Researcher: The starting design is a nanobody against a bacterial HTH cro/C1-type domain-containing protein.

Target: MAYTLNMTPTALKTWRKRNSYSQGRLAKILGVIPLTVSRWERGVRVIPSFLHLALRCLELEGGELKARVRKRKRR

Starting design: QVQLQESGGGLVQAGGSLRLSCAASGNISSDDERGWYRQAPGKEREFVAGIKGDYTDYADSVKGRFTISRDNAKNTVYLQMNSLKPEDTAVYYCAAVDDLTDTDYWGQGTQVTVSS

Structure prediction before any mutation:
Amino acid sequence: MAYTLNMTPTALKTWRKRNSYSQGRLAKILGVIPLTVSRWERGVRVIPSFLHLALRCLELEGGELKARVRKRKRR
Amino acid sequence: QVQLQESGGGLVQAGGSLRLSCAASGNISSDDERGWYRQAPGKEREFVAGIKGDYTDYADSVKGRFTISRDNAKNTVYLQMNSLKPEDTAVYYCAAVDDLTDTDYWGQGTQVTVSS
Repeated sequence: MAYTLNMTPTALKTWRKRNSYSQGRLAKILGVIPLTVSRWERGVRVIPSFLHLALRCLELEGGELKARVRKRKRR
Repeated sequence: QVQLQESGGGLVQAGGSLRLSCAASGNISSDDERGWYRQAPGKEREFVAGIKGDYTDYADSVKGRFTISRDNAKNTVYLQMNSLKPEDTAVYYCAAVDDLTDTDYWGQGTQVTVSS
């Protein structure tokens, strides 16, 4: 397993914007304040080593929600 | 284009207080982060305090002593610094972050010197 145990500030910002999260919305989901997300992305607060697991979970849940919404709209 | 202008720095005795101001010119969205950072000689620039919307946050070393606040009518952010210590001596920079444009704006810095 070739994990990066520490997500980089740049990788977090890229991931967040690619997935259409504001700092505030992502913060609410993660249980932190928006300034914590900002400080992670600016490199002035150490990103928790487990954060990548939480982001992966959000990707998987997002895919399931998209599938349900498409079904509803077509019916 | 955003320009930031700091004021309020100076020399103060330990235990004293200073209030820094950071006036912004230009268009800043209501969701823009404003903050204070500081850099002592030979050290990296460190986060001091931030404000975004109604949220505030502080470095552990200044919690309970420093307070960040904002006056939206004047487009100005303040840092009230109480119970100052010699280790607070640094150049203080204000910052504004526009996440939509991925643009950071910085002031030129103001010197704060705390004598023992």

How does it sit?

Modeller: Every structure and outcome here comes from computation, and none from an experimental measurement. Numbering runs sequentially along each chain, without an antibody scheme.

The nanobody covers a mostly helical site with a hydrophobic patch and many positive side chains. In CDR2, K52, Y55 and D57 share the patch, formed by target I33, P34 and L35, and D57 also makes a salt bridge with target R39. E33 in CDR1 rests on target L35 and hydrogen bonds to S38. From the framework, F47 lies against target R39 and V44, while Y37 touches V44 and hydrogen bonds to R42. In CDR3, V97 and D104 meet target R42, D99 pairs with target R16 and K17, and D102 pairs with target K13.

Researcher: What does D102R do in CDR3?

Modeller: It is predicted to be harmful. The aspartate forms a salt bridge with target K13, whereas the arginine variant has no reliable placement on the target. Putting a positive charge beside that lysine probably turns attraction into repulsion.

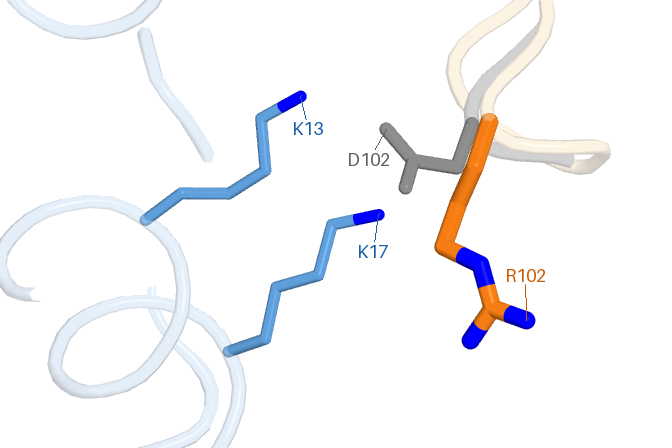
D102R is overlaid on the earlier design's pose near target K13 and K17, with the old side chain gray, the new one orange and target residues blue. Each close-up shows one of several predicted models, with close polar atoms joined by dashes; only those that persist from model to model count as bonds in the text.

Researcher: And Y55L, in CDR2?

Modeller: That variant is less likely to bind, by the model. The tyrosine lies against target I33 and P34, and with leucine the binding position becomes uncertain. Leucine is hydrophobic too, so the missing feature may be the flat ring, which stacks well on proline.

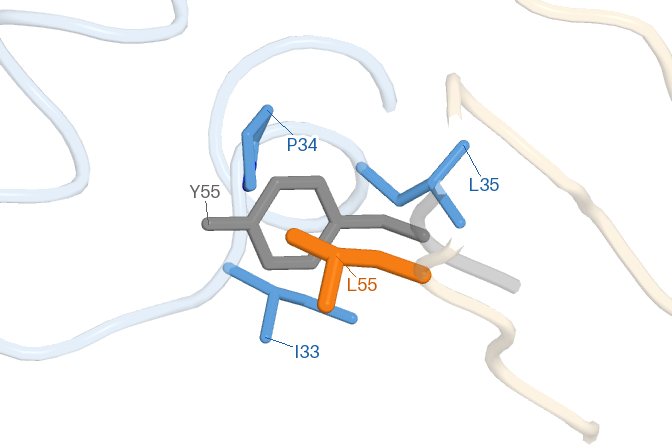
Y55L is shown with target I33, P34 and L35.

Researcher: How does D57T/Y58W fare?

Modeller: It comes out behind in the prediction, with no dependable arrangement of the complex. Binder D57 touches target I33 and L35 and pairs with R39, while binder Y58 only grazes R39. Threonine cannot make that salt bridge, though the bulkier tryptophan could also be responsible.

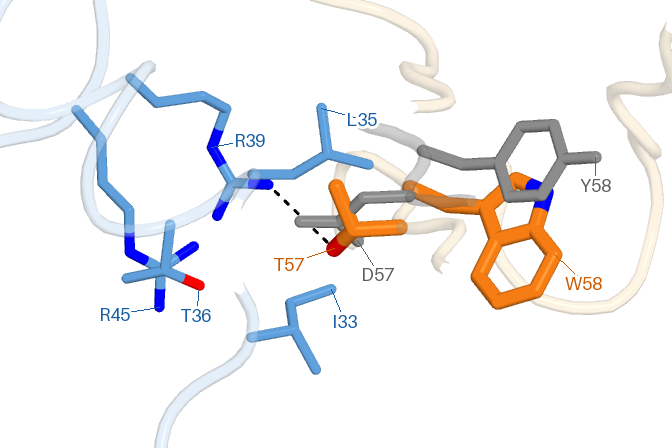
D57T/Y58W appears beside target I33, L35, R39 and R45.

Researcher: What about G50L/D99A?

Modeller: The pair is predicted to be harmful, and the variant finds no convincing fit. Binder D99 makes salt bridges with target R16 and K17, plus a backbone hydrogen bond to K17. Alanine removes the charge, while leucine adds bulk where binder G50 just brushes target L35. Either could matter. The starting design remains the running best.

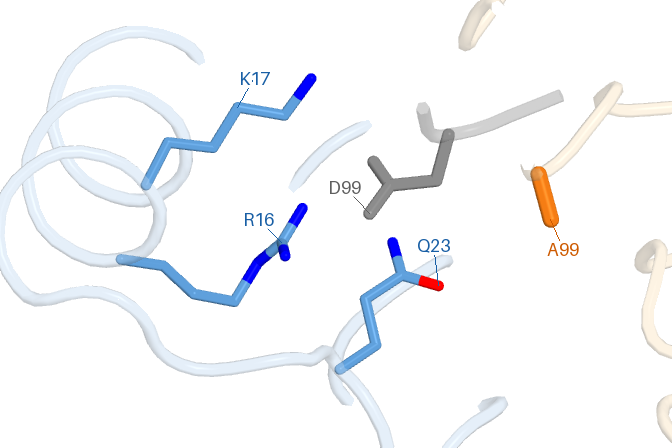
D99A is overlaid on the earlier design's pose, with target R16, K17 and Q23.

Researcher: What happens with V97F/L100D, both in CDR3?

Modeller: This variant is far more likely to bind, by the model, and becomes the running best. Binder F97 rests against target R42 as the valine does, but an aromatic face can add a cation–pi interaction with arginine. Binder L100 has no consistent contact, while D100 lightly touches target K17, whose charge may suit it. The gain comes despite losing the hydrogen bond from binder Y37 to R42, and it cannot be assigned to either mutation alone.

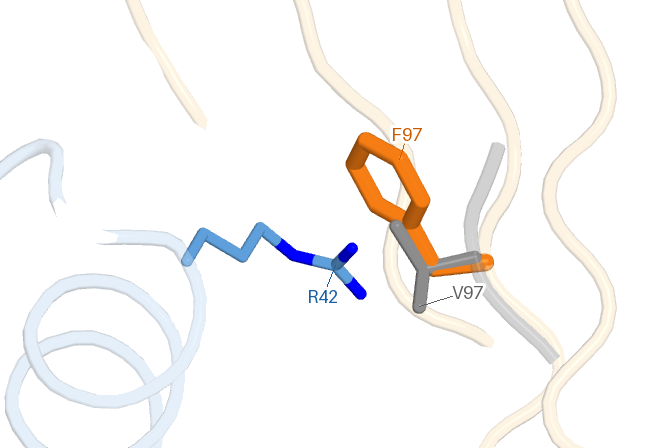
V97F is shown against target R42.

Researcher: On that design, what does D99Q do?

Modeller: It comes out far behind in the prediction. Glutamine still touches target Q23 and makes backbone hydrogen bonds involving R16 and Q23, but the aspartate's salt bridges to R16 and K17 disappear. Binder D57 also slips off target L35. The negative charge at 99 seems worth more than neutral hydrogen bonds, even with the like-charged target E41 close by.

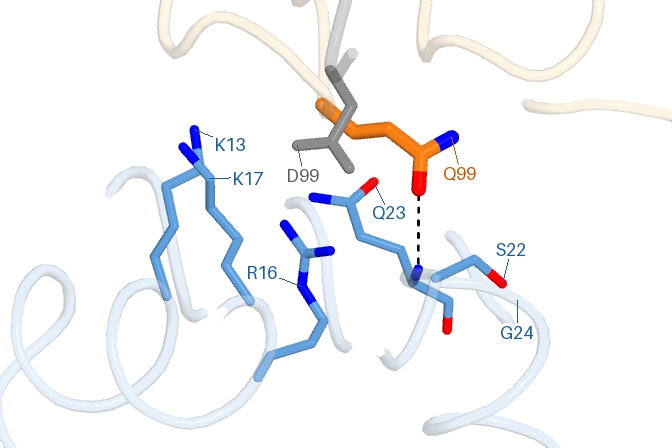
D99Q is shown among target R16, K17, Q23 and their neighbours.

Researcher: And D57S/D104P?

Modeller: Binding is much less likely, by the model, which cannot place this variant with confidence. In the running best, D57 pairs with target R39 and R45, and D104 with target R42. Both charges go at once, and proline also restricts the backbone, so there are several plausible causes.

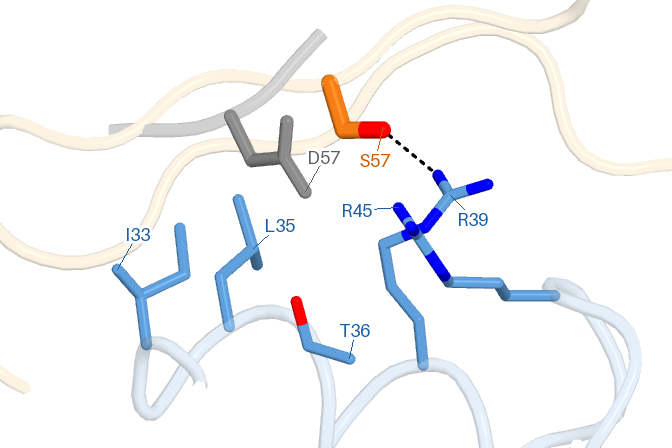
D57S appears with target I33, L35, R39 and R45.

Researcher: What does K52Q do in CDR2?

Modeller: It is predicted to be helpful and joins the running best. Glutamine keeps the lysine's packing on target P34 and L35, and adds hydrogen bonds to target Q23 and the backbone of L35. Its amide can both donate and accept hydrogen bonds, which probably suits this polar edge of the patch.

Other contacts shift too. Binder E33 gains packing on target S38 and a salt bridge with R39, and binder D57 moves its packing from L35 to R39. Binder F47 leaves target V44, and binder D104 loses its salt bridge with R42.

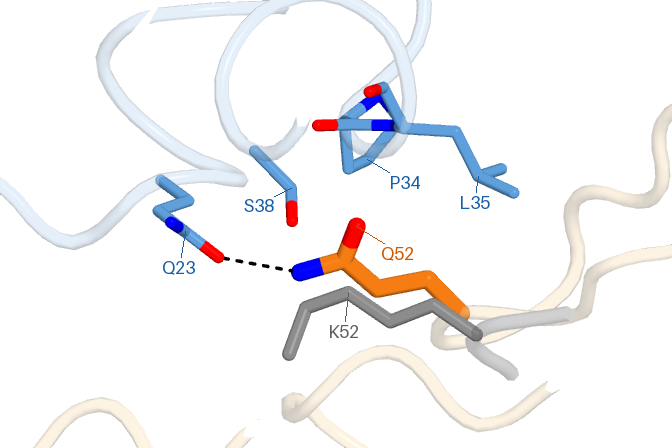
K52Q is shown with target Q23, P34, L35 and S38.

Researcher: How about G50F/D57A?

Modeller: That combination falls far behind in the prediction and yields no trustworthy complex. Alanine gives up the salt bridge from binder D57 to target R39. Phenylalanine puts a large ring where glycine skims target L35 and may crowd it, but the two effects cannot be separated.

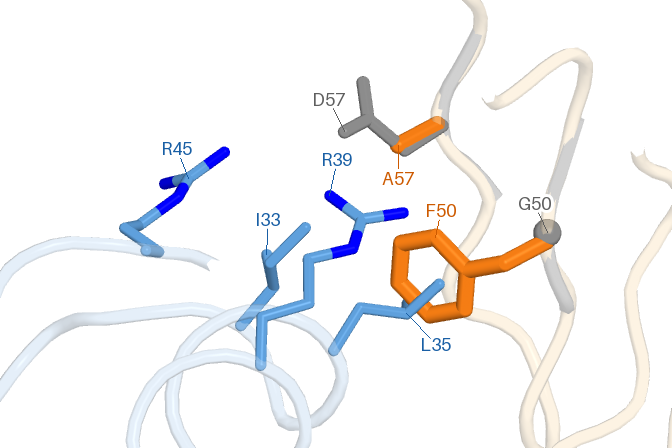
G50F/D57A is overlaid on the earlier design's pose near target I33, L35, R39 and R45.

Researcher: And Q52D/D57M?

Modeller: It is predicted to be very harmful, leaving the nanobody's position unresolved. At binder position 52, aspartate is shorter than glutamine and lacks its hydrogen bond donor, so it may not reproduce the bonds to target Q23 and L35. At 57, methionine has no charge to pair with target R39.

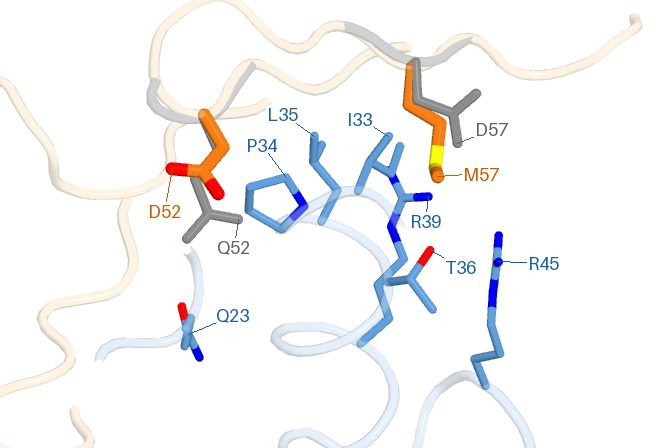
Q52D/D57M is overlaid on the earlier design's pose, with target Q23, P34, L35 and R39.

Researcher: What does Q52M do alone?

Modeller: The variant is far less likely to bind, by the model. Methionine fits against target Q23, P34 and L35, but both of glutamine's hydrogen bonds vanish. Binder E33 also loses its salt bridge with target R39, and binder D57 its packing there. Similar length apparently does not make up for the missing polar tip.

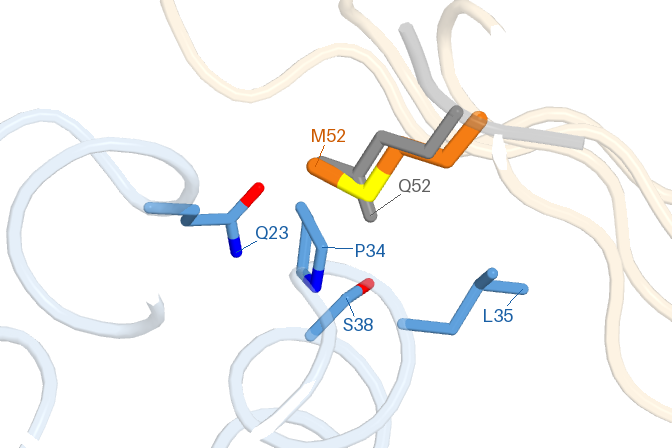
Q52M appears beside target Q23, P34, L35 and S38.

Researcher: How does G53L/Y55F fare?

Modeller: It comes out ahead in the prediction, and both mutations are carried into the running best. Binder G53 has no stable contact, whereas leucine reaches target P34. Binder F55 keeps the ring against target I33 and P34 without tyrosine's hydroxyl. Fuller hydrophobic cover of the proline is a reasonable explanation, although neither mutation is assessed separately.

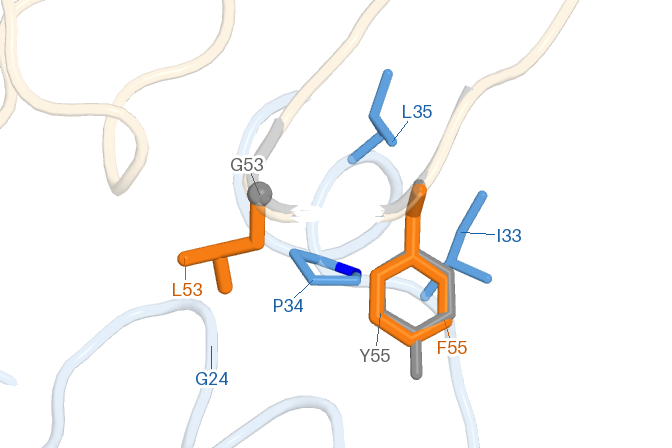
G53L/Y55F is shown with target G24, I33, P34 and L35.

Researcher: What about F97D/D104R in CDR3?

Modeller: The pair is predicted to be harmful. Binder F97 lies against target R42, but aspartate only grazes R42 and S38, forming no salt bridge. At 104, a faintly touching aspartate gives way to an arginine that presses on R42, bringing like charges together. Binder E33 also loses its packing on target S38 and its bridge to R39, and binder L53 leaves P34. The lost ring and the repulsion may both contribute.

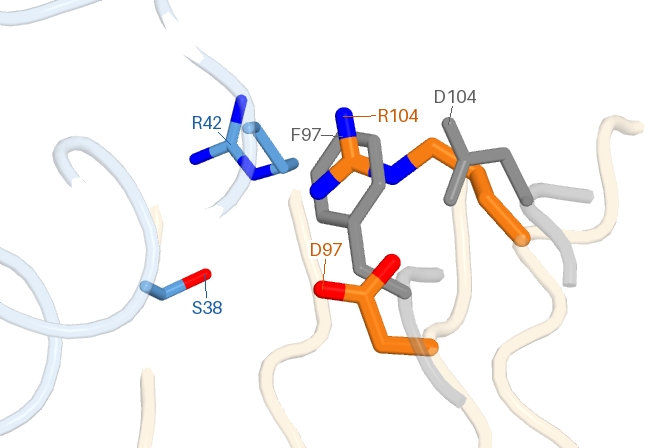
F97D/D104R is shown near target S38 and R42.

Researcher: And I51M/F97I?

Modeller: This variant is much less likely to bind, by the model, and no clear docking arrangement emerges. Binder I51 hardly contacts target L35, while F97 sits on target R42. Isoleucine offers the arginine no aromatic face, which may explain part of the drop, but methionine at 51 could also disturb CDR2.

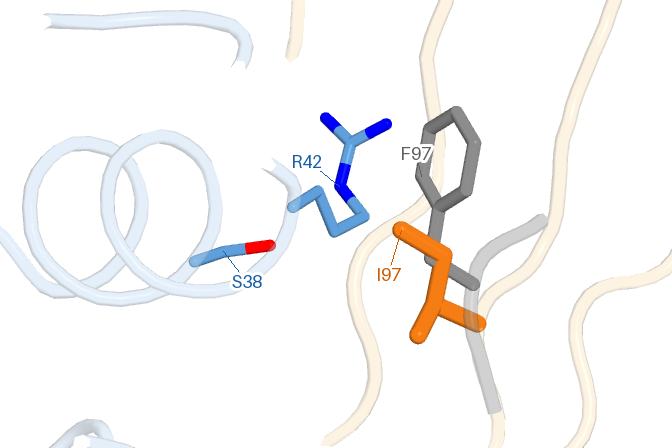
F97I appears with target S38 and R42.

Researcher: What does F55M do?

Modeller: It comes out behind in the prediction. Methionine touches the same target residues, I33 and P34, so contacts alone do not explain the difference. Together with the leucine result, it suggests that a rigid ring suits this surface better than a non-aromatic chain.

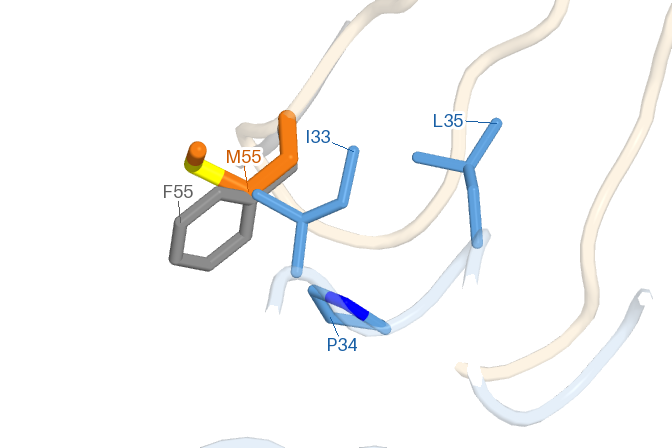
F55M is shown beside target I33, P34 and L35.

Researcher: How about Q52V?

Modeller: It is predicted to be strongly harmful. Valine still touches target P34 and L35 but cannot supply glutamine's hydrogen bonds. Binder E33 loses its packing on target S38 and its bridge to R39, and binder L53 comes off P34. Binder F47 and D57 regain contact with target V44 and L35 respectively, apparently too little to compensate. As with methionine, hydrophobic contact alone seems insufficient at 52.

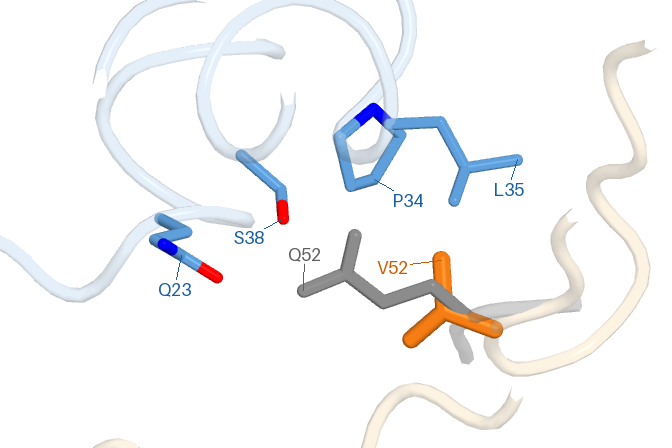
Q52V appears with target Q23, P34, L35 and S38.

Researcher: And D31A/D100F?

Modeller: Binding is less likely, by the model. Before and after, binder position 31 only brushes target Q23, and position 100 only brushes target K17. Binder Y37 even recovers its hydrogen bond to target R42, so the contacts do not account for the decline. Removing two negative charges near a positive surface may weaken longer-range attraction.

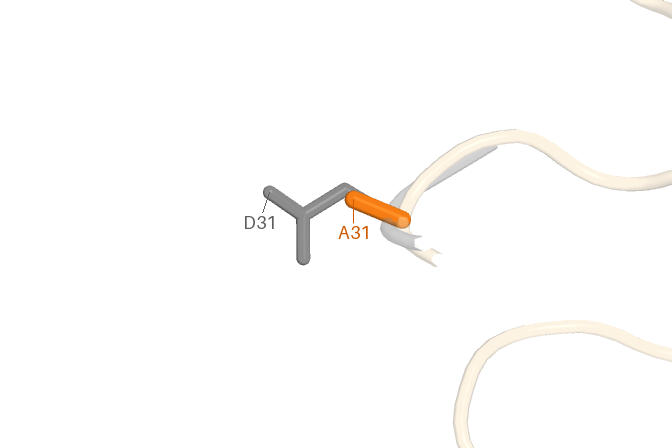
D31A is shown with no target residue close enough to be drawn.

Researcher: Which design is best overall?

Modeller: The one carrying K52Q/G53L/Y55F/V97F/L100D. It comes out far ahead of the start in the prediction, and its interface is modelled with confidence.

Final design: QVQLQESGGGLVQAGGSLRLSCAASGNISSDDERGWYRQAPGKEREFVAGIQLDFTDYADSVKGRFTISRDNAKNTVYLQMNSLKPEDTAVYYCAAFDDDTDTDYWGQGTQVTVSS

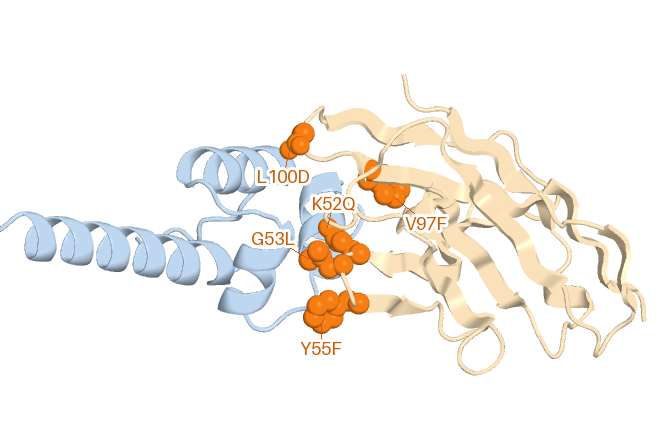
The whole final complex is shown with the target pale blue, the binder pale orange and side chains that differ from the start as orange spheres.

Researcher: What does this target want from a binder?

Modeller: The predictions favor hydrophobic cover of target I33, P34 and L35, with acidic side chains facing the surrounding positive charges. On the binder, that means an aromatic ring at 55, accompanied by leucine at 53, and glutamine at 52 to hydrogen bond with target Q23 and the L35 backbone.

Aspartates at binder 99 and 102 pair with target R16, K17 and K13, and single mutations support both. Binder D57 and F47 meet target R39, E33 links to target S38, R39 and R42, and F97 rests on R42. The case for D57 and F97 comes only from combined mutations, and E33 and F47 are never varied.

The predictions disfavor removing those aspartates, placing arginine opposite the target's positive residues, using a purely hydrophobic side chain at 52 or giving up the ring at 55. Bulk at binder position 50 also looks risky, though it is only seen alongside the loss of an aspartate.